# Design review: a minibinder against antibiotic biosynthesis monooxygenase

The surface under review belongs to an antibiotic biosynthesis monooxygenase from Actinomycetes. It runs from a helical stretch of mixed charged and hydrophobic side chains, through a loop carrying histidine, tryptophan and proline, to a strand.

Target sequence: MFIVANELVVDEMNQAQFESAFAQSMRATLPGVPGLLRASLLAPRETGHGYVSTLEFESEDAYRAYLESSAFRAAHPWPGRVPLVSSSLSTYSVHTDLTGGDLAAPGE

Starting binder, 93 residues: SKEEEIERKLNELKERLIKFLKEKLKEYEEEEEKNEKVIKIIKSLIEKLENAEERSDLILTFYQFLEEAQFMGDEELDEERDELGEELEEILS

A model of the two together, with the target as the first chain:
Amino acid sequence: MFIVANELVVDEMNQAQFESAFAQSMRATLPGVPGLLRASLLAPRETGHGYVSTLEFESEDAYRAYLESSAFRAAHPWPGRVPLVSSSLSTYSVHTDLTGGDLAAPGE
Amino acid sequence: SKEEEIERKLNELKERLIKFLKEKLKEYEEEEEKNEKVIKIIKSLIEKLENAEERSDLILTFYQFLEEAQFMGDEELDEERDELGEELEEILS
């Protein structure tokens, strides 16, 4: 599993517009993307902190195919519409992954 | 073929951006008070472009440049950002 995290710092005055536009873009462009398992936009709980957009792919190859897809281009229109203060993209391979059954009490 | 033409155009755009970024890097490194954050970003972009092995490496790096350049407050970077963005959209559409 391969995770892409994009931290997006947005001025307070632009946050409502950013949230609406980003969520609309997610709904319009991400359904049906091959190998995409989950997508989230995380809103900060403290003023001045950044949003985090996460994409979870089955593999790095699925992410690389996404970068070449029309879905990726549709999600990244040129020119962009909502100004950011800054952004930072990070990628991760999942090292340890515990889910539903793994988190259940042993023996039951 | 069409795929060969796209690849050629992306390579030309890559070489142009590398040349531009190396010239800007020299300018930033020659400043008396160096902007270490911008220098680091430009060096990273150059490395990624030069080491790109697949089309997806180039596409990701082009979009990273488009995003990063808007935060640097540099008119020449803004101009190249606008030109590259339009050309990239034309190549990929």

All structures are computed, and whether a change helps or harms binding is a prediction that no experiment has checked.

The binder's third helix supplies most of the starting interface, reaching from target Arg64 past Phe72 and Trp78 to Ser87. Its fourth helix adds contacts with target Arg73 and Trp78. Each round makes replacements in the template, meaning the best design so far, and is judged against it.

## Target Phe72 and His76

Round 1 makes the replacement Y63V in the third helix, and predicted affinity falls sharply. Binder Tyr63 lies against target Phe72 and His76, whereas valine reaches only Phe72. A short, branched side chain probably cannot span the two target rings as tyrosine does.

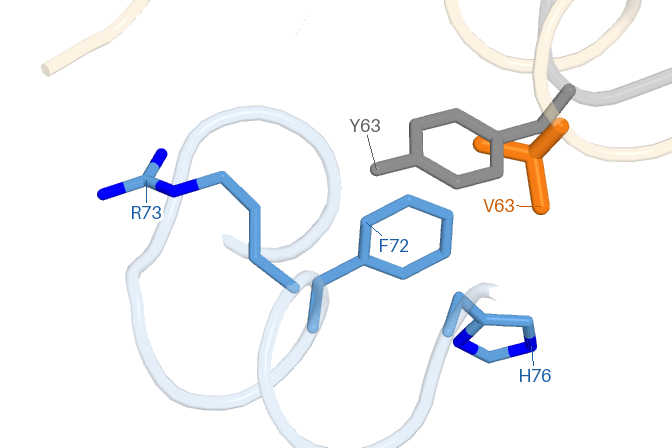
Y63V beside target Phe72, Arg73 and His76, with the old side chain gray, the new one orange and target residues blue. The close-ups each come from a single predicted structure, whose polar contacts are dashed; some don't hold up in repeat predictions, and the text doesn't count them.

Round 2 tries Y63R+E89D, with a strongly negative predicted effect. In the template, Tyr63 meets both target rings, while Glu89 in the fourth helix only grazes target Trp78. The variant cannot be placed reliably, so its contacts are unknown. Loss of the aromatic ring would fit round 1, but the two replacements are not separated.

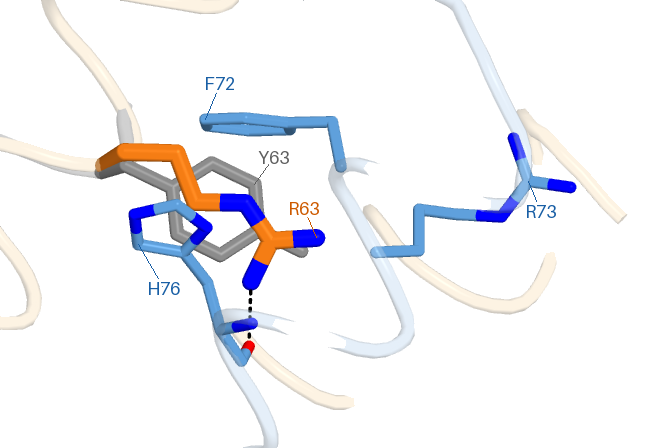
Y63R with target Phe72, Arg73 and His76.

## Target Trp78 and the charged residues of the helical stretch

With G85K in round 3, the binder is much less likely to bind, by the model. Binder Gly85, in the fourth helix, makes only marginal contact with target Trp78, and the lysine variant has no dependable modelled position. A long, charged side chain may be hard to accommodate so near the target loop.

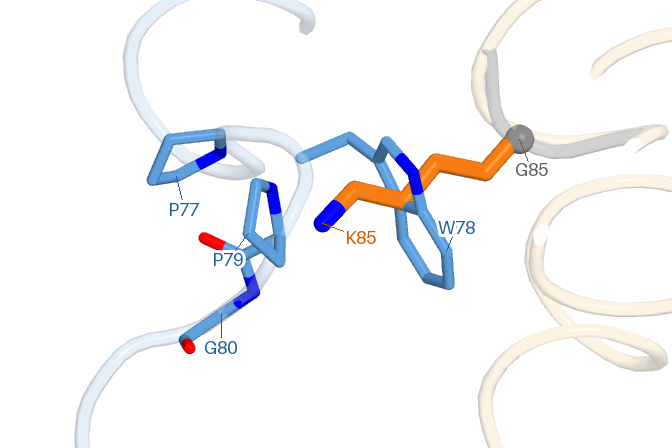
G85K laid onto the earlier design's pose, near target Pro77, Trp78, Pro79 and Gly80.

Round 4 introduces R55H, and predicted affinity falls. Binder Arg55, at the start of the third helix, rests against target Glu68, which histidine hardly reaches. Arginine's length and positive charge plausibly suit this acidic neighbour better.

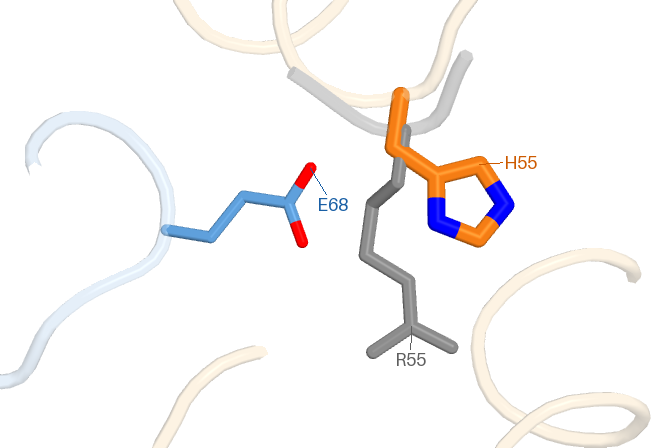
R55H beside target Glu68.

In round 5, the predicted effect of R81I+L92E is negative. Both positions are in the fourth helix. Binder Ile81 keeps the contact that arginine makes with target Trp78, and binder Glu92 stays against target Arg73, as leucine does, while adding a salt bridge. The contacts do not explain the decline, although an exposed ion pair often fails to repay the cost of shedding water.

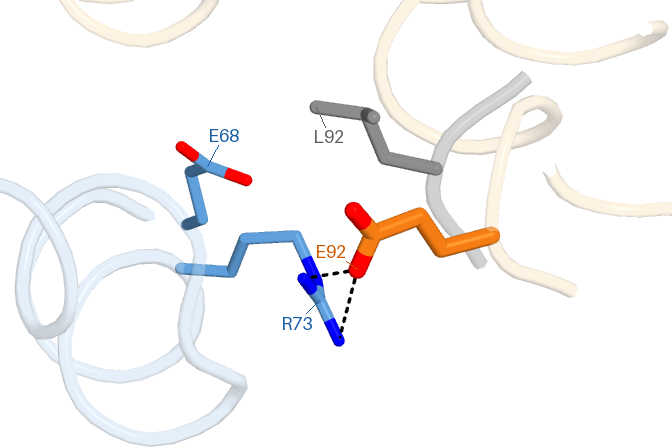
L92E with target Glu68 and Arg73.

Round 6 places D82I+E86R in the same helix, and predicted affinity is about unchanged. Both positions go from brushing target Trp78 to packing against it, but binder Leu66 and Arg81 lose their contacts with that ring. The gains and losses appear to cancel, and the template stays as it is.

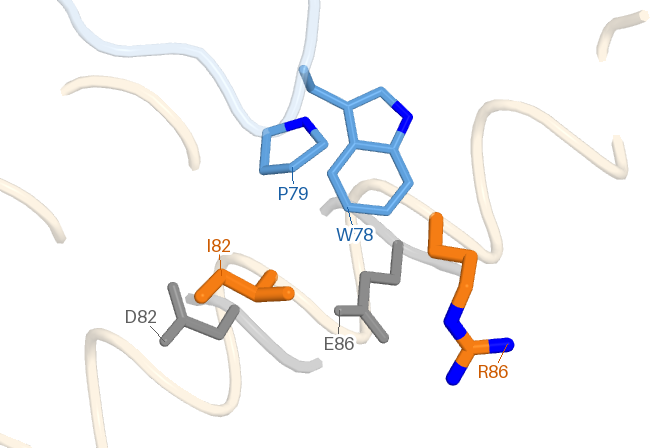
D82I+E86R beside target Trp78 and Pro79.

G85V, in round 7, has an essentially neutral predicted effect. Valine settles against target Trp78, which glycine scarcely meets. Compared with the lysine of round 3, this suggests room for a compact nonpolar group, though filling it brings no evident advantage and the replacement is not kept.

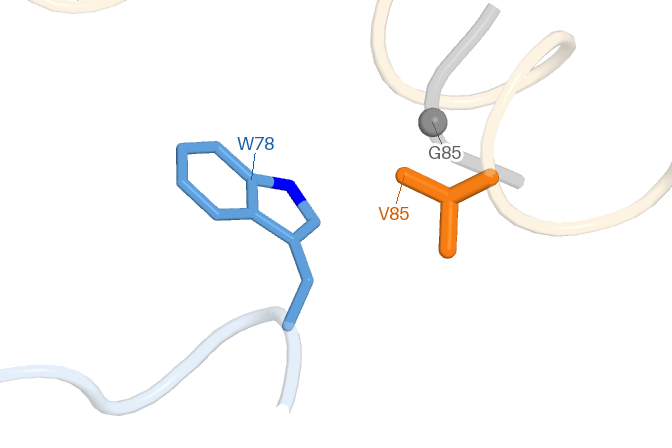
G85V next to target Trp78.

## Target Tyr63 and Leu67

Round 8 tests L60Q in the third helix, and predicted affinity holds roughly level. Binder Leu60 makes a hydrophobic contact with target Leu67; glutamine instead forms a hydrogen bond to the target's Tyr63. One interaction seems to compensate for the other. The template retains leucine.

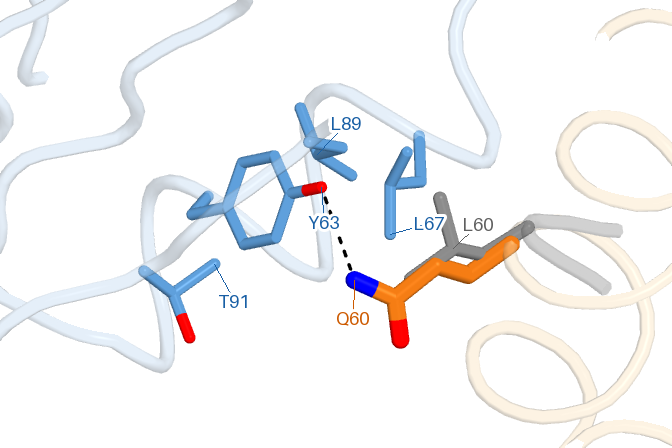
L60Q among target Tyr63, Leu67, Leu89 and Thr91.

## From target Phe72 to Pro79

After L66A+D82L in round 9, the binder is about as likely to bind as before, by the model. Binder Ala66 keeps leucine's contact with target Trp78 and adds target Pro79, while binder position 82 stays at the fringe of the tryptophan. Binder Tyr63 now reaches target Trp78, binder Gln70 meets target Pro79, and binder Arg81 trades its packing against the tryptophan for a backbone hydrogen bond. The loop apparently accepts several arrangements of similar merit, and this one is not adopted.

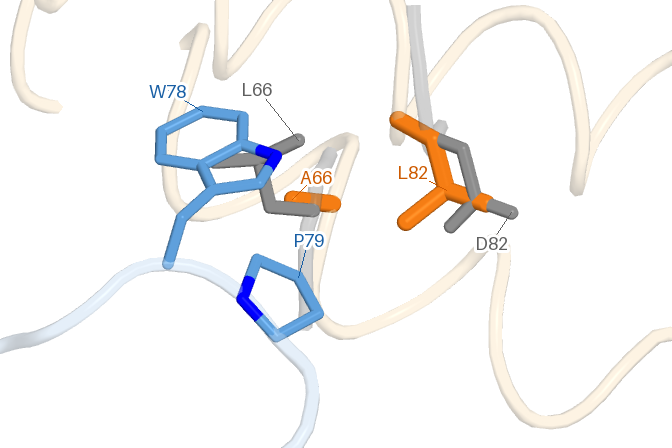
L66A+D82L with target Trp78 and Pro79.

Round 10 tries R81W+L92E, and predicted affinity falls. Binder Trp81 takes over arginine's contact with target Trp78, and binder Glu92 again adds a salt bridge to target Arg73. The glutamate shared with round 5 is a possible cause, but both rounds also remove binder Arg81, so neither change can be singled out.

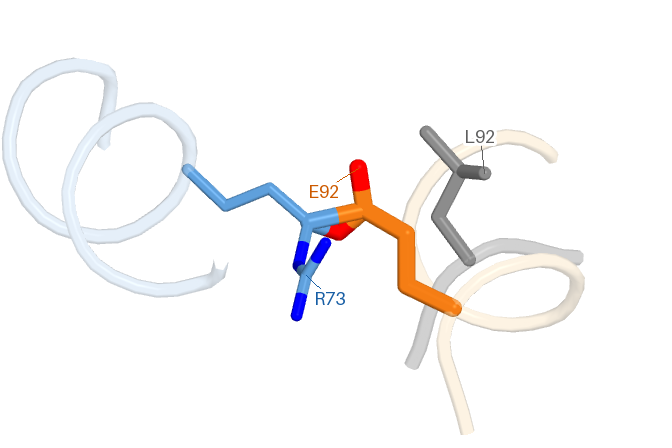
L92E beside target Arg73.

For Y63I in round 11, the predicted effect is strongly negative. The template's contacts with target Phe72 and His76 give way to a complex that cannot be modelled with confidence. Together with valine, isoleucine suggests that hydrophobicity alone is insufficient here and that a flat ring matters.

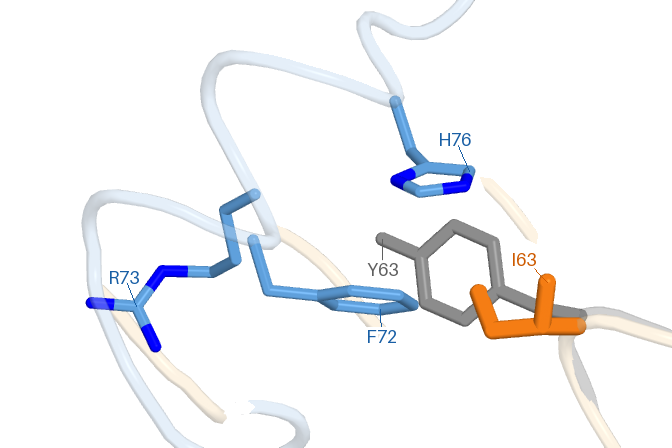
Y63I with target Phe72, Arg73 and His76.

## Target Arg64

Round 12 makes S56N+L66F in the third helix, leaving the binder less likely to bind, by the model. Binder Ser56 hydrogen-bonds to target Arg64. Asparagine remains against target Arg64 and Leu67 without that bond, and the salt bridge from binder Asp57 to the arginine also disappears. Binder Phe66 keeps leucine's contact with target Trp78. Elsewhere, binder Arg55 gains a salt bridge to target Glu68, and binder Phe71 exchanges target Leu84 and Ser86 for Pro83. The lost polar bonds are a plausible cause, though neither replacement is tested alone.

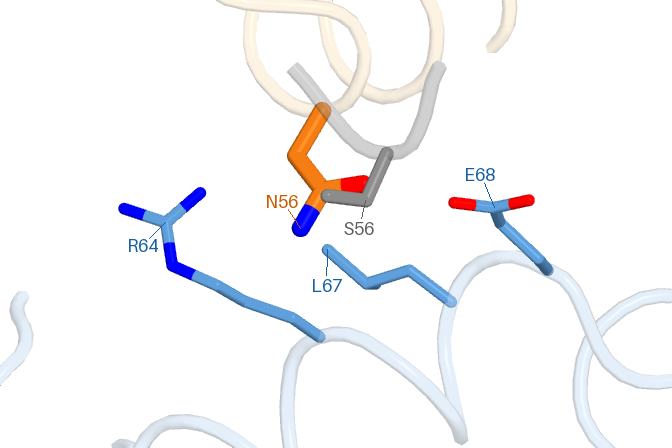
S56N near target Arg64, Leu67 and Glu68.

S56Y+E68T follows in round 13, and predicted affinity falls. Binder Tyr56 also touches target Arg64 and Leu67, but the serine's hydrogen bond and the binder Asp57 salt bridge are lost again. Binder Glu68 skims target Ser87, whereas threonine finds no lasting partner. The repeated pattern suggests that a small hydroxyl side chain helps position the target arginine, although E68T may contribute to the result.

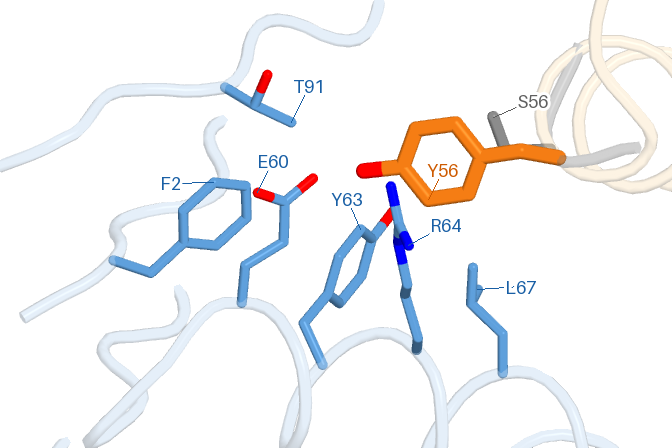
S56Y, with the old binder laid onto the new pose, among target residues including Tyr63, Arg64 and Leu67.

## Target Leu84 to Ser87

Round 14 makes F71A in the third helix, and predicted affinity rises. Binder Phe71 lies across target Leu84, Val85 and Ser86, where the loop joins the strand, while alanine makes no persistent contact. The lost contacts do not explain the gain; perhaps the bulky ring fits awkwardly there and its removal lets the helix sit more comfortably. This variant becomes the template.

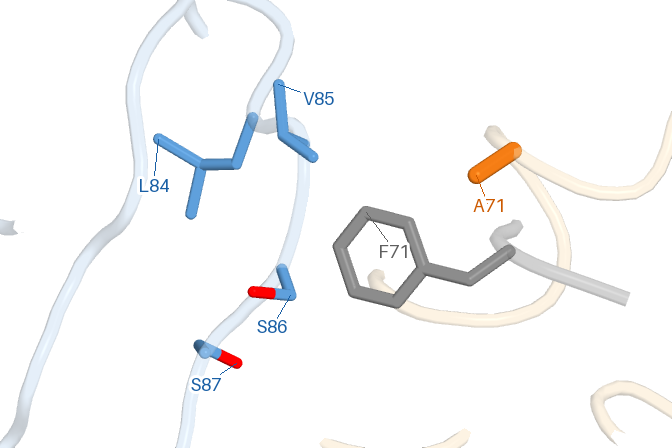
F71A beside target Leu84, Val85, Ser86 and Ser87.

## From target Arg64 to His76

Round 15 adds Y63W to the new template, and the predicted effect is negative. Tryptophan meets target Phe72 and His76 just as tyrosine does, so the contacts alone give no reason. The setback is smaller than those of the nonaromatic replacements on the earlier template, consistent with a site that prefers a ring of tyrosine's size and shape.

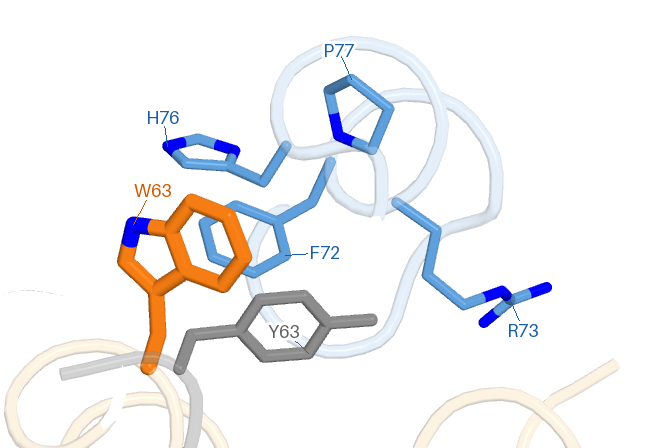
Y63W with target Phe72, Arg73, His76 and Pro77.

With S56R in round 16, predicted affinity falls steeply. Serine sits against target Arg64 and Leu67 and hydrogen-bonds to the former, but no trustworthy placement emerges for the variant. Every replacement tried here is larger than serine, which points to limited room, and this one may also be repelled by the target arginine.

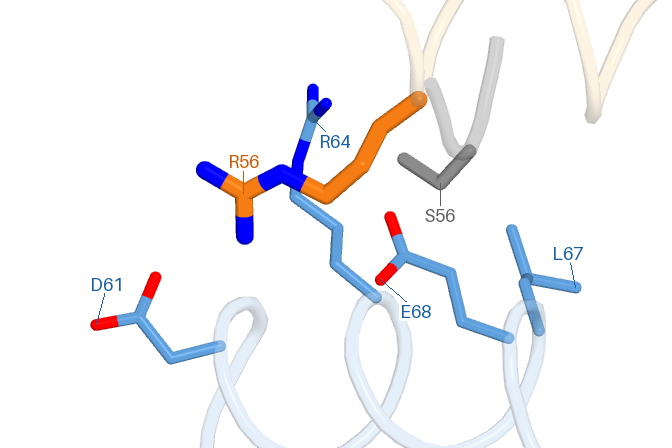
S56R near target Asp61, Arg64, Leu67 and Glu68.

## The target loop and Ser87

Round 17 introduces V38I+E68M, and the binder is more likely to bind, by the model. Binder position 38, in the second helix, has no stable target contact before or after, and binder Met68 gives up glutamate's faint contact with target Ser87. The new interactions come from binder Gln70, which lies against target Pro79 and hydrogen-bonds to the backbone of target Gly80. The benefit may be indirect, through the binder's own packing or reduced negative charge, and cannot be assigned to either replacement. Both enter the template.

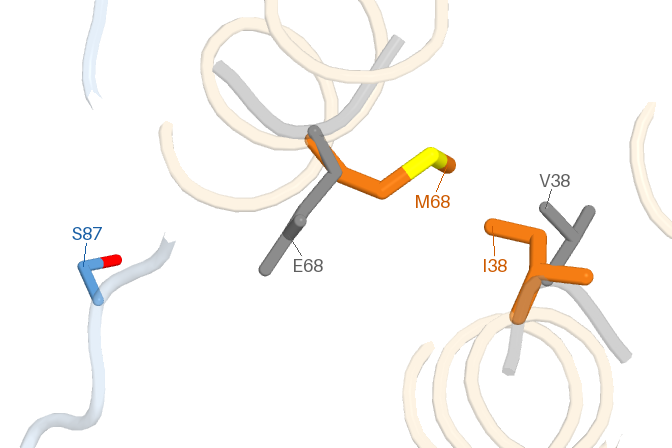
V38I+E68M, with target Ser87 drawn.

## The whole interface

The best design overall carries V38I+E68M+F71A. Its predicted affinity is far above that of the starting binder, and its interface is modelled with confidence.

Final sequence: SKEEEIERKLNELKERLIKFLKEKLKEYEEEEEKNEKIIKIIKSLIEKLENAEERSDLILTFYQFLEMAQAMGDEELDEERDELGEELEEILS

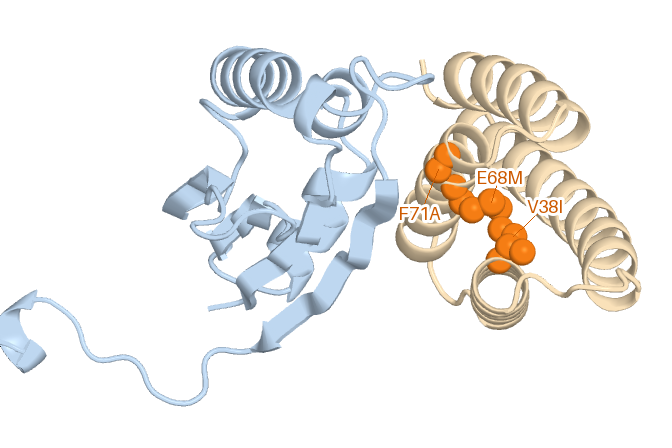
The final complex, with the target pale blue, the binder pale orange and the side chains changed by V38I+E68M+F71A as orange spheres.

The predictions favor a binder anchored at two places on its third helix. Position 63 is best served by tyrosine against target Phe72 and His76, with valine and isoleucine very costly and tryptophan also inferior. Position 56 favors a small serine that hydrogen-bonds to target Arg64, flanked in the final design by salt bridges from binder Glu54 and Asp57. Binder Arg55 is preferred to histidine beside target Glu68, while binder position 60 accepts leucine or glutamine.

Toward the target loop and strand, the predictions favor alanine over phenylalanine at binder position 71, together with the binder Ile38 and Met68 pair, in whose presence Gln70 reaches the loop backbone. Binder Leu66, Gly85 and Glu86 meet target Trp78 in the final design, but extra packing around that ring brings no predicted gain in these rounds. The changes to avoid are bulk at binder position 56, loss of the tyrosine at 63, lysine at 85, and glutamate at 92 combined with a hydrophobic replacement for Arg81.